The target was an alpha/beta hydrolase fold-3 domain-containing protein from the Fusarium solani species complex. Its site combined helices and loops from three stretches of the chain: the N-terminal region, an internal segment, and a loop near the C-terminus.

Target sequence, which may be one domain of the full protein: MMSSLPENLLQALMTLGDPNADIVTKRKALSDAEHLGLDALRPIPSDFEEFWVDIKLSDGWVSKTLIIKPKDTSSKPCPLIVFFHGGGYSMGEPLSVFRPGIDWAKAYGAVVALPSYKLAPEDPFPAAMHGSWEVLVHLSKVAEKDFGAKLDGPDGGFVIGGCSAGGGVSAALLGIHAFGDGGRDHVKLAKPLTGAFINTPVLAVADIIPEKYKGLWISREENAISEGITTEGINQFLQDFNPDYHSPWFSPLNAVAQCEDVNKAAASCPRVYIQTGHFDPLRDDGIVLGRLLSDLGVEVKEDCFSEDGHVGWTTMGIDAKTPGVPECTMNGMGWLLGK

Starting design, a 94-residue minibinder with four helices: GDELFELLDEYLDASAEAAVNKKYDKKFKKKQKKLMKLLEEIDENGEDFDADEITEFLIKKLKKIKNKNQKVNLAMVLGAVIVLFVIIRIIKKR

Here is the predicted structure of the unmutated complex.
């Protein structure tokens, strides 16, 4: 029983903040800190289960994916939610998003999949996006049989999402699904997406912002130094990730810009729920996406958290400052699921 | 109170120095150890502090570090500051 701040938590956090610790050490430190926070979230309810699955990619790399689901999936349809973790494309793991995952599983009787993806610098862009697409293709084919998910129909669903860098992953994959890869062939999902939950995404640089939205994209300067993240920090992790900034695999802004019949594509785009923090340097990446999709007729719902900067999920018990963020997170997923 | 702000100031300066030149890593590690001990004491004793005031201090300090040395960018010290935000919020919640 903890009567004081655990020494190993403080040590892990201080290691994570060490400017000279290598990336492998920092990843372990983050994992250690988040695992200490998981004790408060477990055991999960006895009518639910959690387990790891291995999803092998075409190049032999394995996405270790955490599944959280009802033990009984036959009594009611169980929608599929696939949620991608943050960490600047260089850190993080599926357990970073366990809290929203378990809460959604409980509230909606959902099958929740929390995949890992390849990390920079070992695997720069487009590895995270391409690998995560292969995970989605796999889950679209097997999740009904293997996990009892129901991806379509009135009470089913196939929702993707993510936070921060994972918000970037999910937004890019939404763009590929709805608007394509600049006319190039790509493997299709076996079932279409029915929604996207996009939290505090990174998905833009100045060069790709459409002219009509450039006036909206000011938060990198306005909020350059903010609690939890800075614009220089974002520029650094993007340098390490080394994206092709004009690729549809980097951003849905590019998928839309390169789409042959964008209005037809938008008519089939699923609902999108976007969360942003008012003081976040990344705020306007989400705002621009929301405006672009709304202008194309896509159903978009947005919450901008007035008291918060870069709002992510952690297992360490840190709450958002804005009242009602947990409610928005639950209600936003409910809206995507038609509940 | 004032002891925490002084040590936060020294810790972040040492972090910036160590980020630019690894020969200062031992100095940084000594400041880190002192700060850890103080944070443990604050938590154990239930000492009162204003988390928003500390947040403002950390943001102002980042600006000073950037203005003082162009070789330092905020990404070099961002990890240290993020961790401090996290630790302060955890202690305050307890």
């Amino acid at each position: 029983m903890m009567s004081s701040l655990p020494e190993n938590l403080l040590q892990a956090l201080m290691t994570l903040g060490d400017p000279n610790a290598d990336i492998v050490t920092k990843r372990k430190a983050l994992s250690d800190a988040e695992h200490l926070g998981l004790d408060a979230l477990r055991p999960i309810p006895s009518d639910f289960e959690e387990f790891w699955v291995d999803i092998k990619l075409s190049d032999g790399w394995v996405s270790k994916t955490l599944i959280i689901k009802p033990k009984d999936t036959s009594s009611k349809p169980c929608p599929l939610i696939v949620f991608f973790h943050g960490g600047g494309y260089s850190m993080g793991e599926p357990l970073s998003v366990f809290r929203p995952g378990i809460d959604w599983a409980k509230a909606y009787g959902a099958v929740v999949a929390l995949p890992s993806y390849k990390l920079a610098p070992e695997d720069p862009f487009p590895a995270a996006m391409h690998g995560s697409w292969e995970v989605l293709v796999h889950l679209s084919k097997v999740a009904e049989k293997d996990f009892g998910a129901k991806l379509d129909g009135p009470d089913g669903g196939f929702v993707i999402g993510g936070c921060s860098a994972g918000g970037g992953v999910s937004a890019a994959l939404l763009g590929i699904h709805a608007f394509g890869d600049g006319g190039r062939d790509h493997v299709k999902l076996a079932k279409p997406l029915t929604g996207a939950f996009i939290n505090t995404p990174v998905l833009a640089v100045a060069d790709i912002i459409p002219e009509k939205y450039k006036g909206l994209w000011i938060s990198r300067e306005e909020n350059a130094i903010s609690e939890g993240i800075t614009t220089e920090g974002i520029n650094q992790f993007l340098q390490d990730f080394n994206p092709d900034y004009h690729s549809p695999w980097f951003s849905p802004l590019n998928a839309v810009a390169q789409c042959e019949d964008v209005n037809k594509a938008a008519a089939s785009c699923p609902r999108v729920y976007i969360q942003t923090g008012h003081f976040d340097p990344l705020r306007d990446d989400g705002i621009v996406l929301g405006r672009l999709l709304s202008d194309l007729g896509v159903e978009v719902k947005e919450d901008c958290f007035s008291e918060d900067g870069h709002v992510g999920w952690t297992t360490m018990g840190i709450d958002a400052k804005t009242p009602g963020v947990p409610e928005c997170t639950m209600n936003g997923m409910g809206w995507l699921l038609g509940k | 109170g004032d002891e925490l702000f002084e040590l936060l100031d020294e810790y972040l300066d040492a972090s910036a120095e160590a980020a630019v030149n690894k020969k200062y890593d031992k100095k940084f590690k000594k400041k880190q150890k002192k700060l850890m001990k103080l944070l443990e004491e604050i938590d154990e004793n239930g000492e009162d502090f204003d988390a928003d005031e500390i947040t403002e201090f950390l943001i102002k300090k980042l600006k000073k570090i950037k203005n003082k040395n162009q070789k330092v960018n905020l990404a070099m010290v961002l990890g240290a500051v993020i961790v401090l935000f996290v630790i302060i919020r955890i202690i305050k919640k307890r």

All structures and outcomes here were computed, so each verdict reflects a predicted interface score and not a measured affinity. In each round, a script introduced one or two mutations into the parent sequence, meaning the best binder design up to that point.

## Round 1: Leu62 to Asn

Leu62, in binder helix 3, rested against target Ile225. With Leu62 to Asn, the design scored far below the parent sequence.

Asn62 still reached Ile225, but the binder shifted. Its Lys63 and Leu74 lost contact with that isoleucine, and its Lys66 lost a salt bridge to target Glu232. Asparagine is close to leucine in size but polar, so it probably made a poor partner for a hydrophobic side chain and unsettled the surrounding packing.

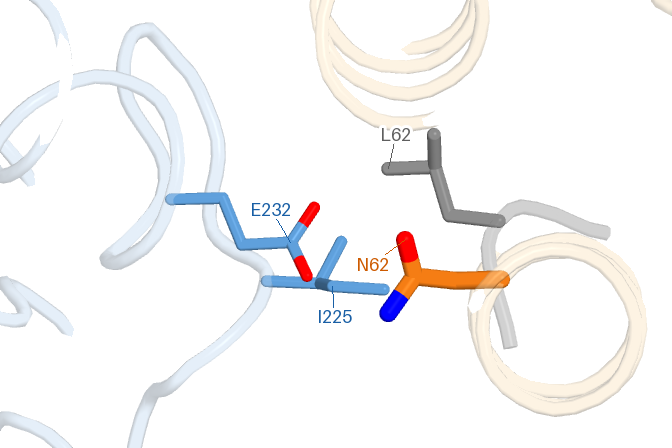
Leu62 to Asn, with the old side chain in gray, the new one in orange, and target Ile225 and Glu232 in blue. Only one of the repeated predictions is pictured each time, with dashes for its possible hydrogen bonds; the text counts only contacts that most of the models share.

## Round 2: Val83 to Phe

From binder helix 4, Val83 nestled against target Leu13, Met14, Leu16 and Gly17. The mutation Val83 to Phe scored below the parent sequence.

The ring kept Leu13 and Leu16 but gave up Met14 and Gly17, and binder Arg94 came away from target Ser4. A compact valine likely fitted this part of the target helix more closely than a large aromatic group could.

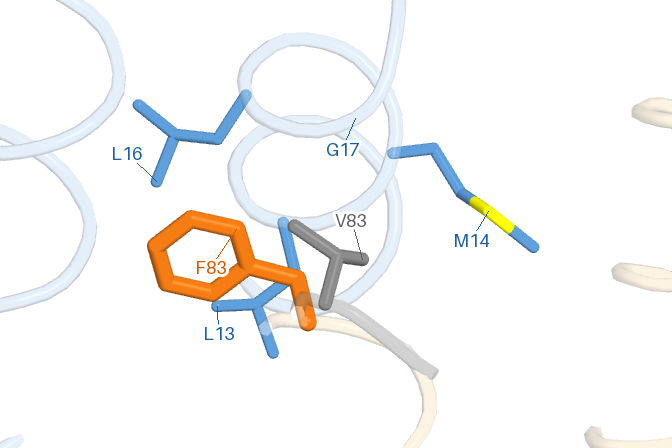
Val83 to Phe beside target Leu13, Met14, Leu16 and Gly17.

## Round 3: Ala18 to Leu and Asp43 to His

This round paired Ala18 to Leu in binder helix 1 with Asp43 to His in helix 2. The backbone of Ala18 had hydrogen-bonded to target Asn20, while Asp43 had touched target Leu5 and hydrogen-bonded to its backbone. Together, the mutations scored below the parent sequence.

Leu18 lay against target Pro19 and Asn20, and His43 kept the Leu5 interactions while adding target Ser4. Elsewhere, binder Ala19, Val83 and Ile91 lost target Pro19, Gly17 and Leu5, respectively. The larger side chains may have gained contacts at the expense of other residues, though neither could be blamed individually.

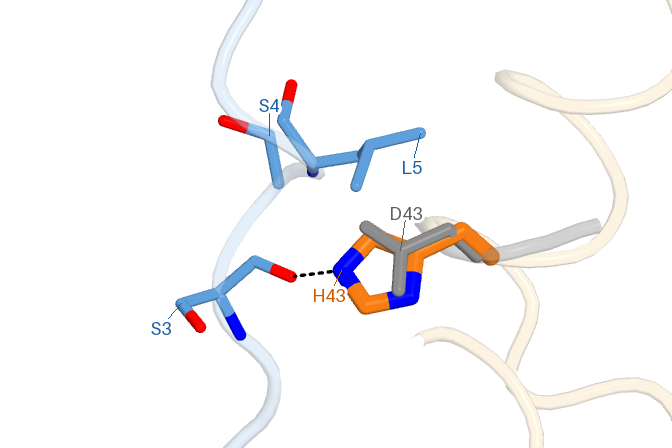
Asp43 to His with target Ser3, Ser4 and Leu5.

## Round 4: Phe28 to Ser

Phe28 to Ser replaced a ring in binder helix 2 that lay over target Asp18 and Pro19. The resulting design scored far below the parent sequence.

Ser28 made no lasting contact with the target. Aromatic rings often stack well against proline, and serine was presumably too short and polar to cover the same surface.

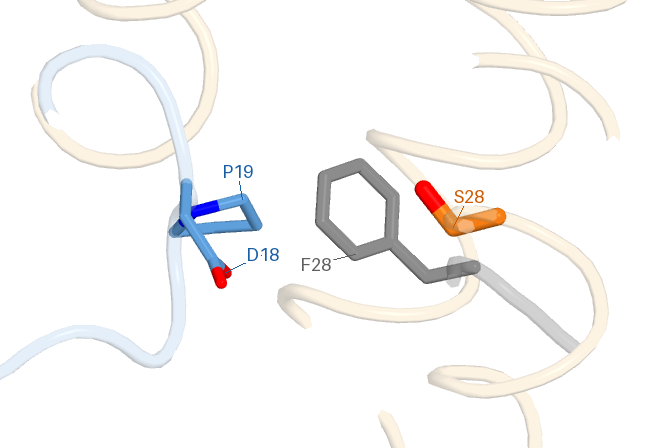
Phe28 to Ser near target Asp18 and Pro19.

## Round 5: Leu35 to Tyr and Ile82 to Phe

Binder Leu35, in helix 2, touched target Met14, and Ile82, in helix 4, sat against target Gly228. Combining Leu35 to Tyr with Ile82 to Phe gave a score far below that of the parent sequence.

The binder could no longer be placed reliably on the target, leaving no new contacts to interpret. Crowding by one or both rings was plausible, but their effects could not be separated.

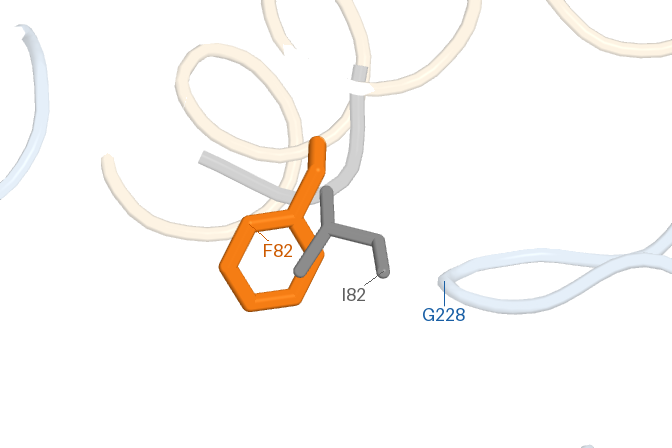
Ile82 to Phe and target Gly228.

## Round 6: Ser15 to Phe

Ser15, in binder helix 1, only grazed target Pro19. Ser15 to Phe scored far below the parent sequence.

The predicted arrangement of the two chains was too uncertain for contacts to explain the drop. One possibility was that this position had little room for a large hydrophobic side chain. A residue can make little contact with the target and still be hard to replace.

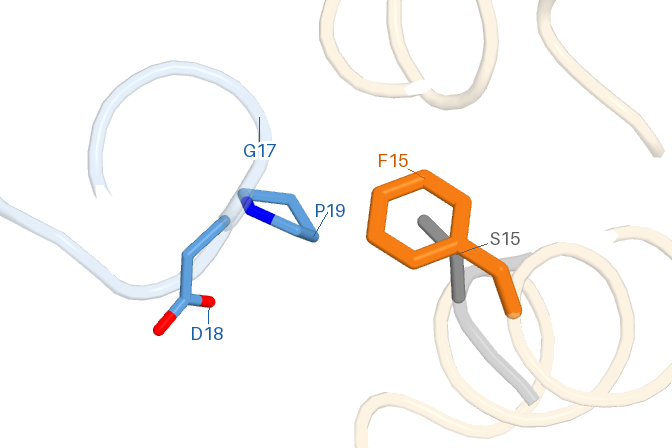
Ser15 to Phe alongside target Gly17, Asp18 and Pro19.

## Round 7: Ile90 to Phe

Near the end of binder helix 4, Ile90 made only faint contact with target Leu5, Leu9, Leu13 and Ile318. Changing Ile90 to Phe brought the score below that of the parent sequence.

Phe90 made firmer contact with Leu5 and Leu9, so the contacts did not account for the decline. Closer local packing was no guarantee of a better predicted interface overall.

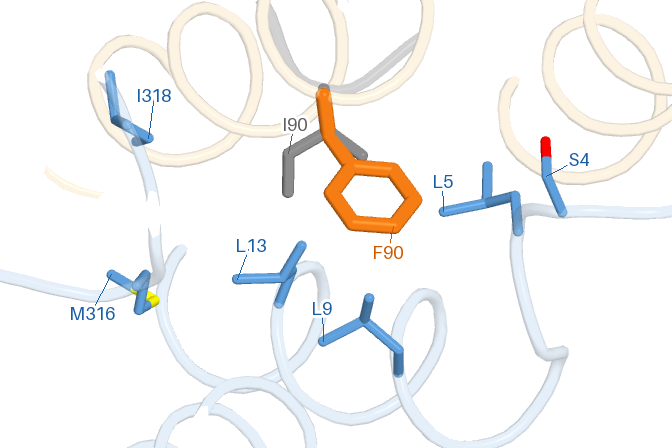
Ile90 to Phe among target Ser4, Leu5, Leu9, Leu13, Met316 and Ile318.

## Round 8: Ser15 to Ile and Lys93 to Glu

Ser15 to Ile, at the fringe of target Pro19, came with Lys93 to Glu in the binder's tail. Lys93 had formed a salt bridge with target Asp319 and a hydrogen bond to the backbone of target Gly317. The pair scored far below the parent sequence.

No dependable model of the complex emerged. Glu93 might have repelled Asp319, or Ile15 might have been too bulky, which would agree with the phenylalanine result at that position.

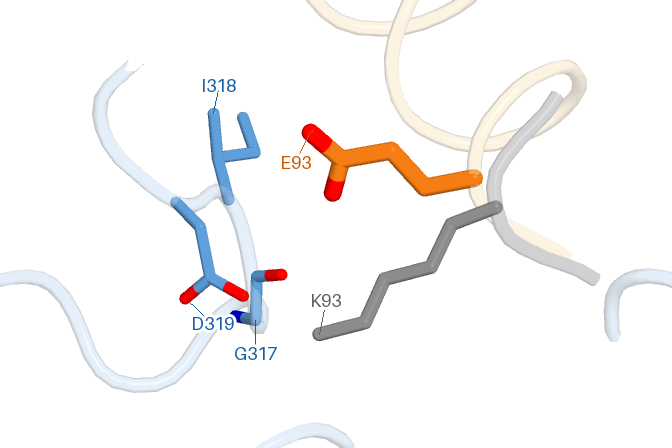
Lys93 to Glu with target Gly317, Ile318 and Asp319.

## Round 9: Ala18 to Ser

Ala18 to Ser added a hydroxyl to the binder residue whose backbone bonded to target Asn20. It scored about level with the parent sequence and was not carried forward.

Ser18 retained the backbone bond and added a side-chain hydrogen bond to Asn20. Polar groups give up bonds to water when they pair with each other, which may explain the lack of a clear gain.

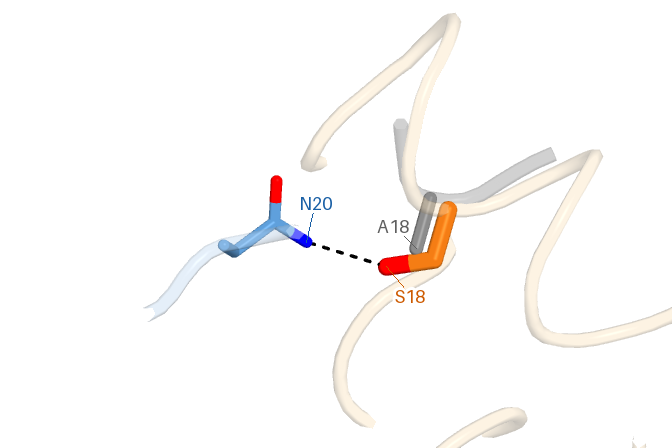
Ala18 to Ser next to target Asn20.

## Round 10: Thr55 to Asp

Thr55, in binder helix 3, leaned on target Glu227. After Thr55 to Asp, the score was essentially unchanged, and the parent sequence was retained.

Asp55 formed a salt bridge with target Lys321 but also brought its negative charge close to Glu227. Binder Arg89 lost its hydrogen bond to the backbone of target Asp319. On this patch of mixed charge, the gains and losses probably cancelled.

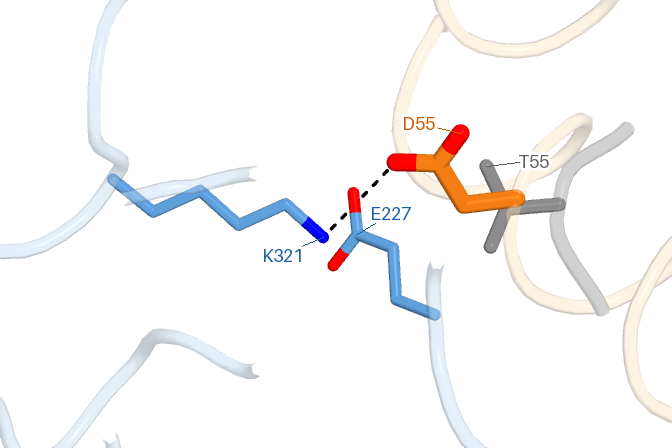
Thr55 to Asp with target Glu227 and Lys321.

## Round 11: Leu39 to Phe and Arg89 to Val

Leu39, in binder helix 2, brushed target Leu10 and Met14. Arg89, in helix 4, formed a salt bridge with target Glu227, bonded to the backbone of target Asp319, and lay against target Ile318 and the like-charged Lys321. Leu39 to Phe with Arg89 to Val scored far below the parent sequence.

The binder's position became too doubtful to assign contacts. Valine lacks arginine's reach and charge, making the loss of those interactions a reasonable suspect, but the bulk of Phe39 could also have contributed.

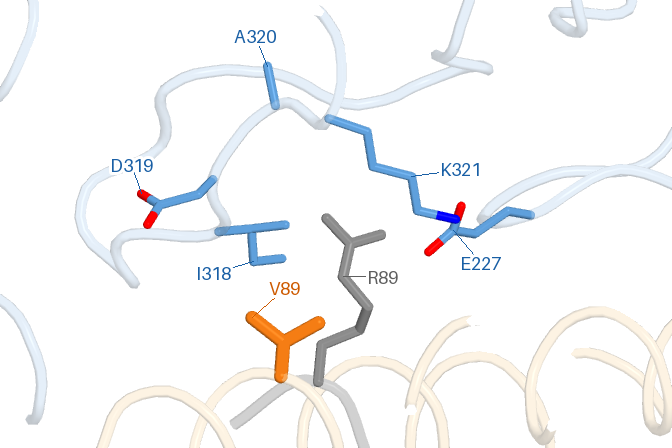
Arg89 to Val near target Glu227, Ile318, Asp319, Ala320 and Lys321.

## Round 12: Met36 to His and Glu40 to Lys

Met36 to His and Glu40 to Lys altered successive turns of binder helix 2. Met36 had spanned target Leu10, Gln11 and Met14, while Glu40 had touched Leu10 and sat near the negative charge of target Glu7. This design scored far below the parent sequence.

His36 hydrogen-bonded to Glu7 and kept Leu10, but lost Gln11 and Met14. Lys40 formed a salt bridge with Glu7 and left Leu10. The new polar interactions apparently did not repay the lost packing, although this round alone could not apportion the effect.

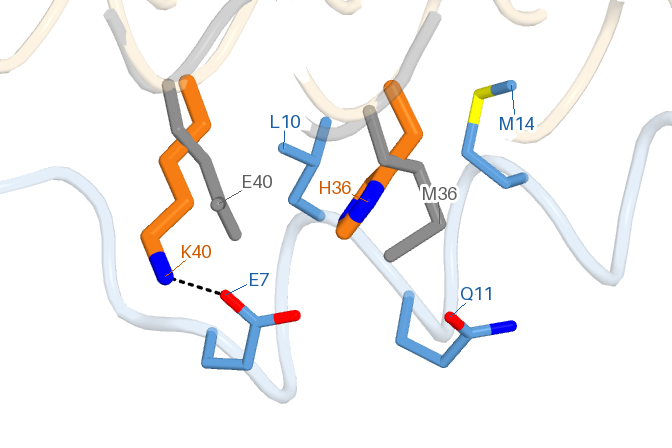
Met36 to His and Glu40 to Lys with target Glu7, Leu10, Gln11 and Met14.

## Round 13: Met76 to Lys and Leu78 to Phe

In binder helix 4, Met76 scarcely reached target Pro19, and Leu78 rested on target Ile229. Met76 to Lys plus Leu78 to Phe scored above the parent sequence, and both mutations were carried forward.

Lys76 settled against Pro19, while Phe78 spread across target Gly228, Ile229 and Thr230. Binder Asp43 gained a hydrogen bond to the backbone of target Ser4, and binder Ile90 closed in on target Leu5. Binder Ala19 and Leu74 lost target Pro19 and Ile225, respectively. Broader coverage of the target's loops may have driven the gain, but neither mutation was tested alone.

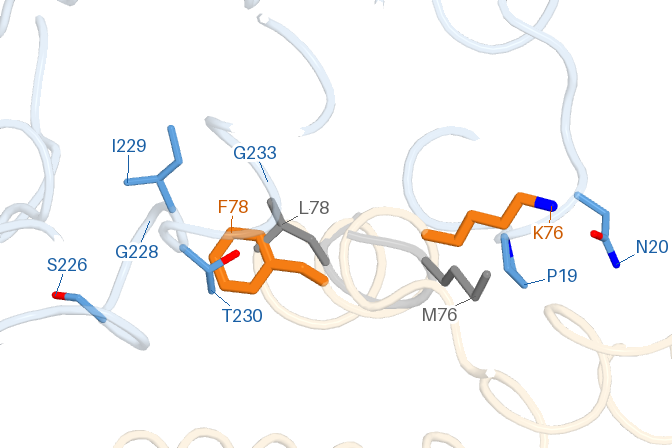
Leu78 to Phe and Met76 to Lys with target residues including Pro19, Gly228, Ile229 and Thr230.

## Round 14: Glu40 to Lys

In the new parent sequence, binder Glu40 still touched target Leu10 and lay close to target Glu7. Glu40 to Lys, made by itself, scored above the parent sequence and was kept.

Lys40 hydrogen-bonded to the backbone of target Leu5, with no salt bridge to Glu7 this time. That bond and relief from charge repulsion likely outweighed the lost Leu10 contact. The result cast suspicion on Met36 to His in round 12, although the two rounds had different parent sequences.

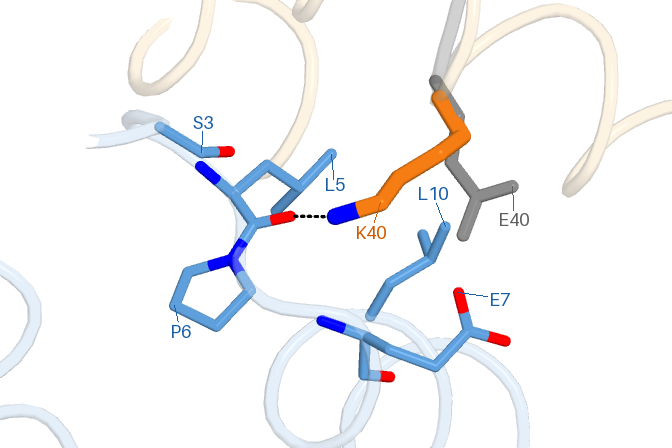
Glu40 to Lys beside target Ser3, Leu5, Pro6, Glu7 and Leu10.

## Round 15: Lys93 to Ser

By this stage, Lys93 in the binder's tail had no consistent partner on the target. Lys93 to Ser scored on a par with the parent sequence and was not adopted.

Ser93 found no stable partner either, although binder Ile87 gained contact with target Leu5. This position seemed to contribute little in the current design.

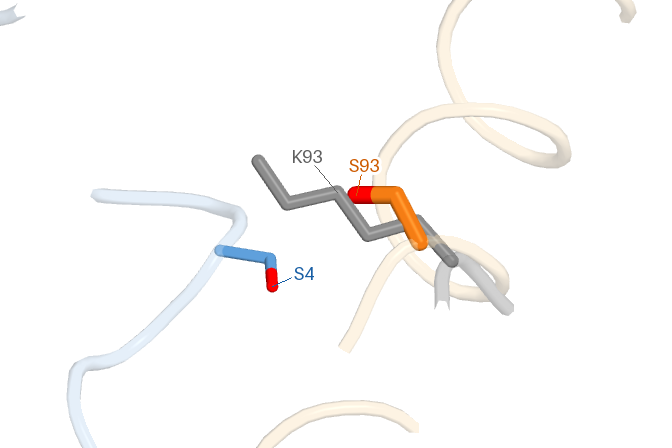
Lys93 to Ser and target Ser4.

## Round 16: Asp25 to Ser

Asp25, in binder helix 2, sat near the like charge of target Asp18. Asp25 to Ser left the score about the same, so the parent sequence stood.

Ser25 removed that charge pairing and hydrogen-bonded to target Asn20. The contacts did not explain why no gain followed; perhaps both interactions were weak.

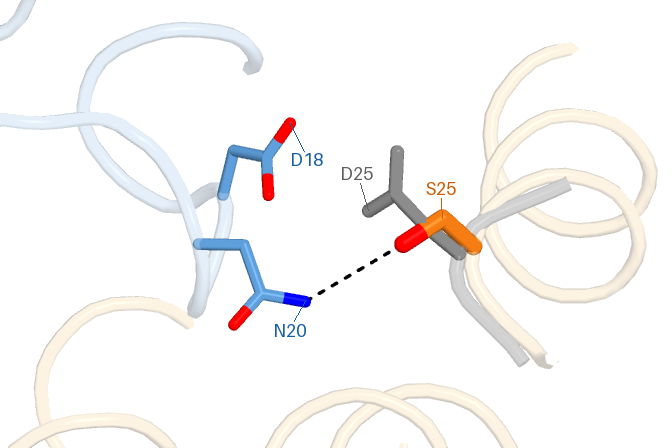
Asp25 to Ser with target Asp18 and Asn20.

## What the predictions favored

The best design came from round 14 and carried Glu40 to Lys, Met76 to Lys and Leu78 to Phe. It scored far above the starting design, and its interface was predicted with confidence.

Final sequence: GDELFELLDEYLDASAEAAVNKKYDKKFKKKQKKLMKLLKEIDENGEDFDADEITEFLIKKLKKIKNKNQKVNLAKVFGAVIVLFVIIRIIKKR

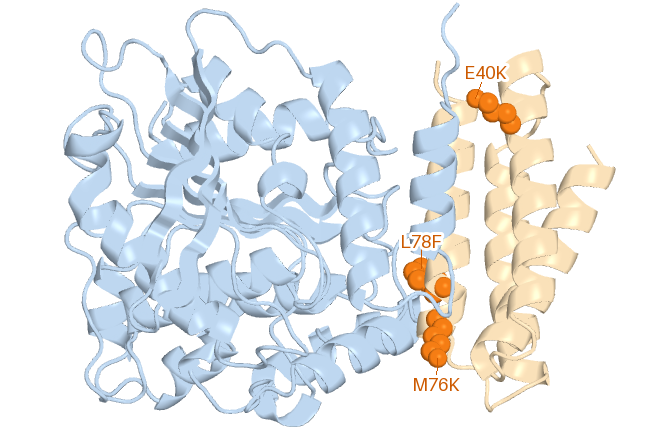
The final complex, with the target in pale blue, the binder in pale orange, and side chains that differ from the start as orange spheres.

The predictions favored hydrophobic side chains sized to their patches: an aromatic Phe28 on target Pro19, an aliphatic Leu62 on target Ile225, and a compact Val83 against target Leu13 and Met14. Binder Met36, Val86 and Ile87 added packing on that same target helix, though none was tested alone. Binder Lys76 and Phe78 were favored as a pair, covering target Pro19 and the loop around target Ile229.

Among charged residues, the predictions preferred lysine to glutamate at binder position 40, near target Glu7 and the Leu5 backbone. The final model also retained salt bridges from binder Lys29, Lys66 and Arg89 to target Asp18, Glu232 and Glu227, respectively. New polar contacts at binder positions 18, 25 and 55 brought no clear benefit.

The predictions argued against small polar replacements at binder positions 28 and 62, and against phenylalanine at 15, 83 and 90. Less certainly, since the evidence came from paired mutations, they discouraged giving up Met36 or Arg89, or enlarging the side chains at 35 and 82 or at 18 and 43.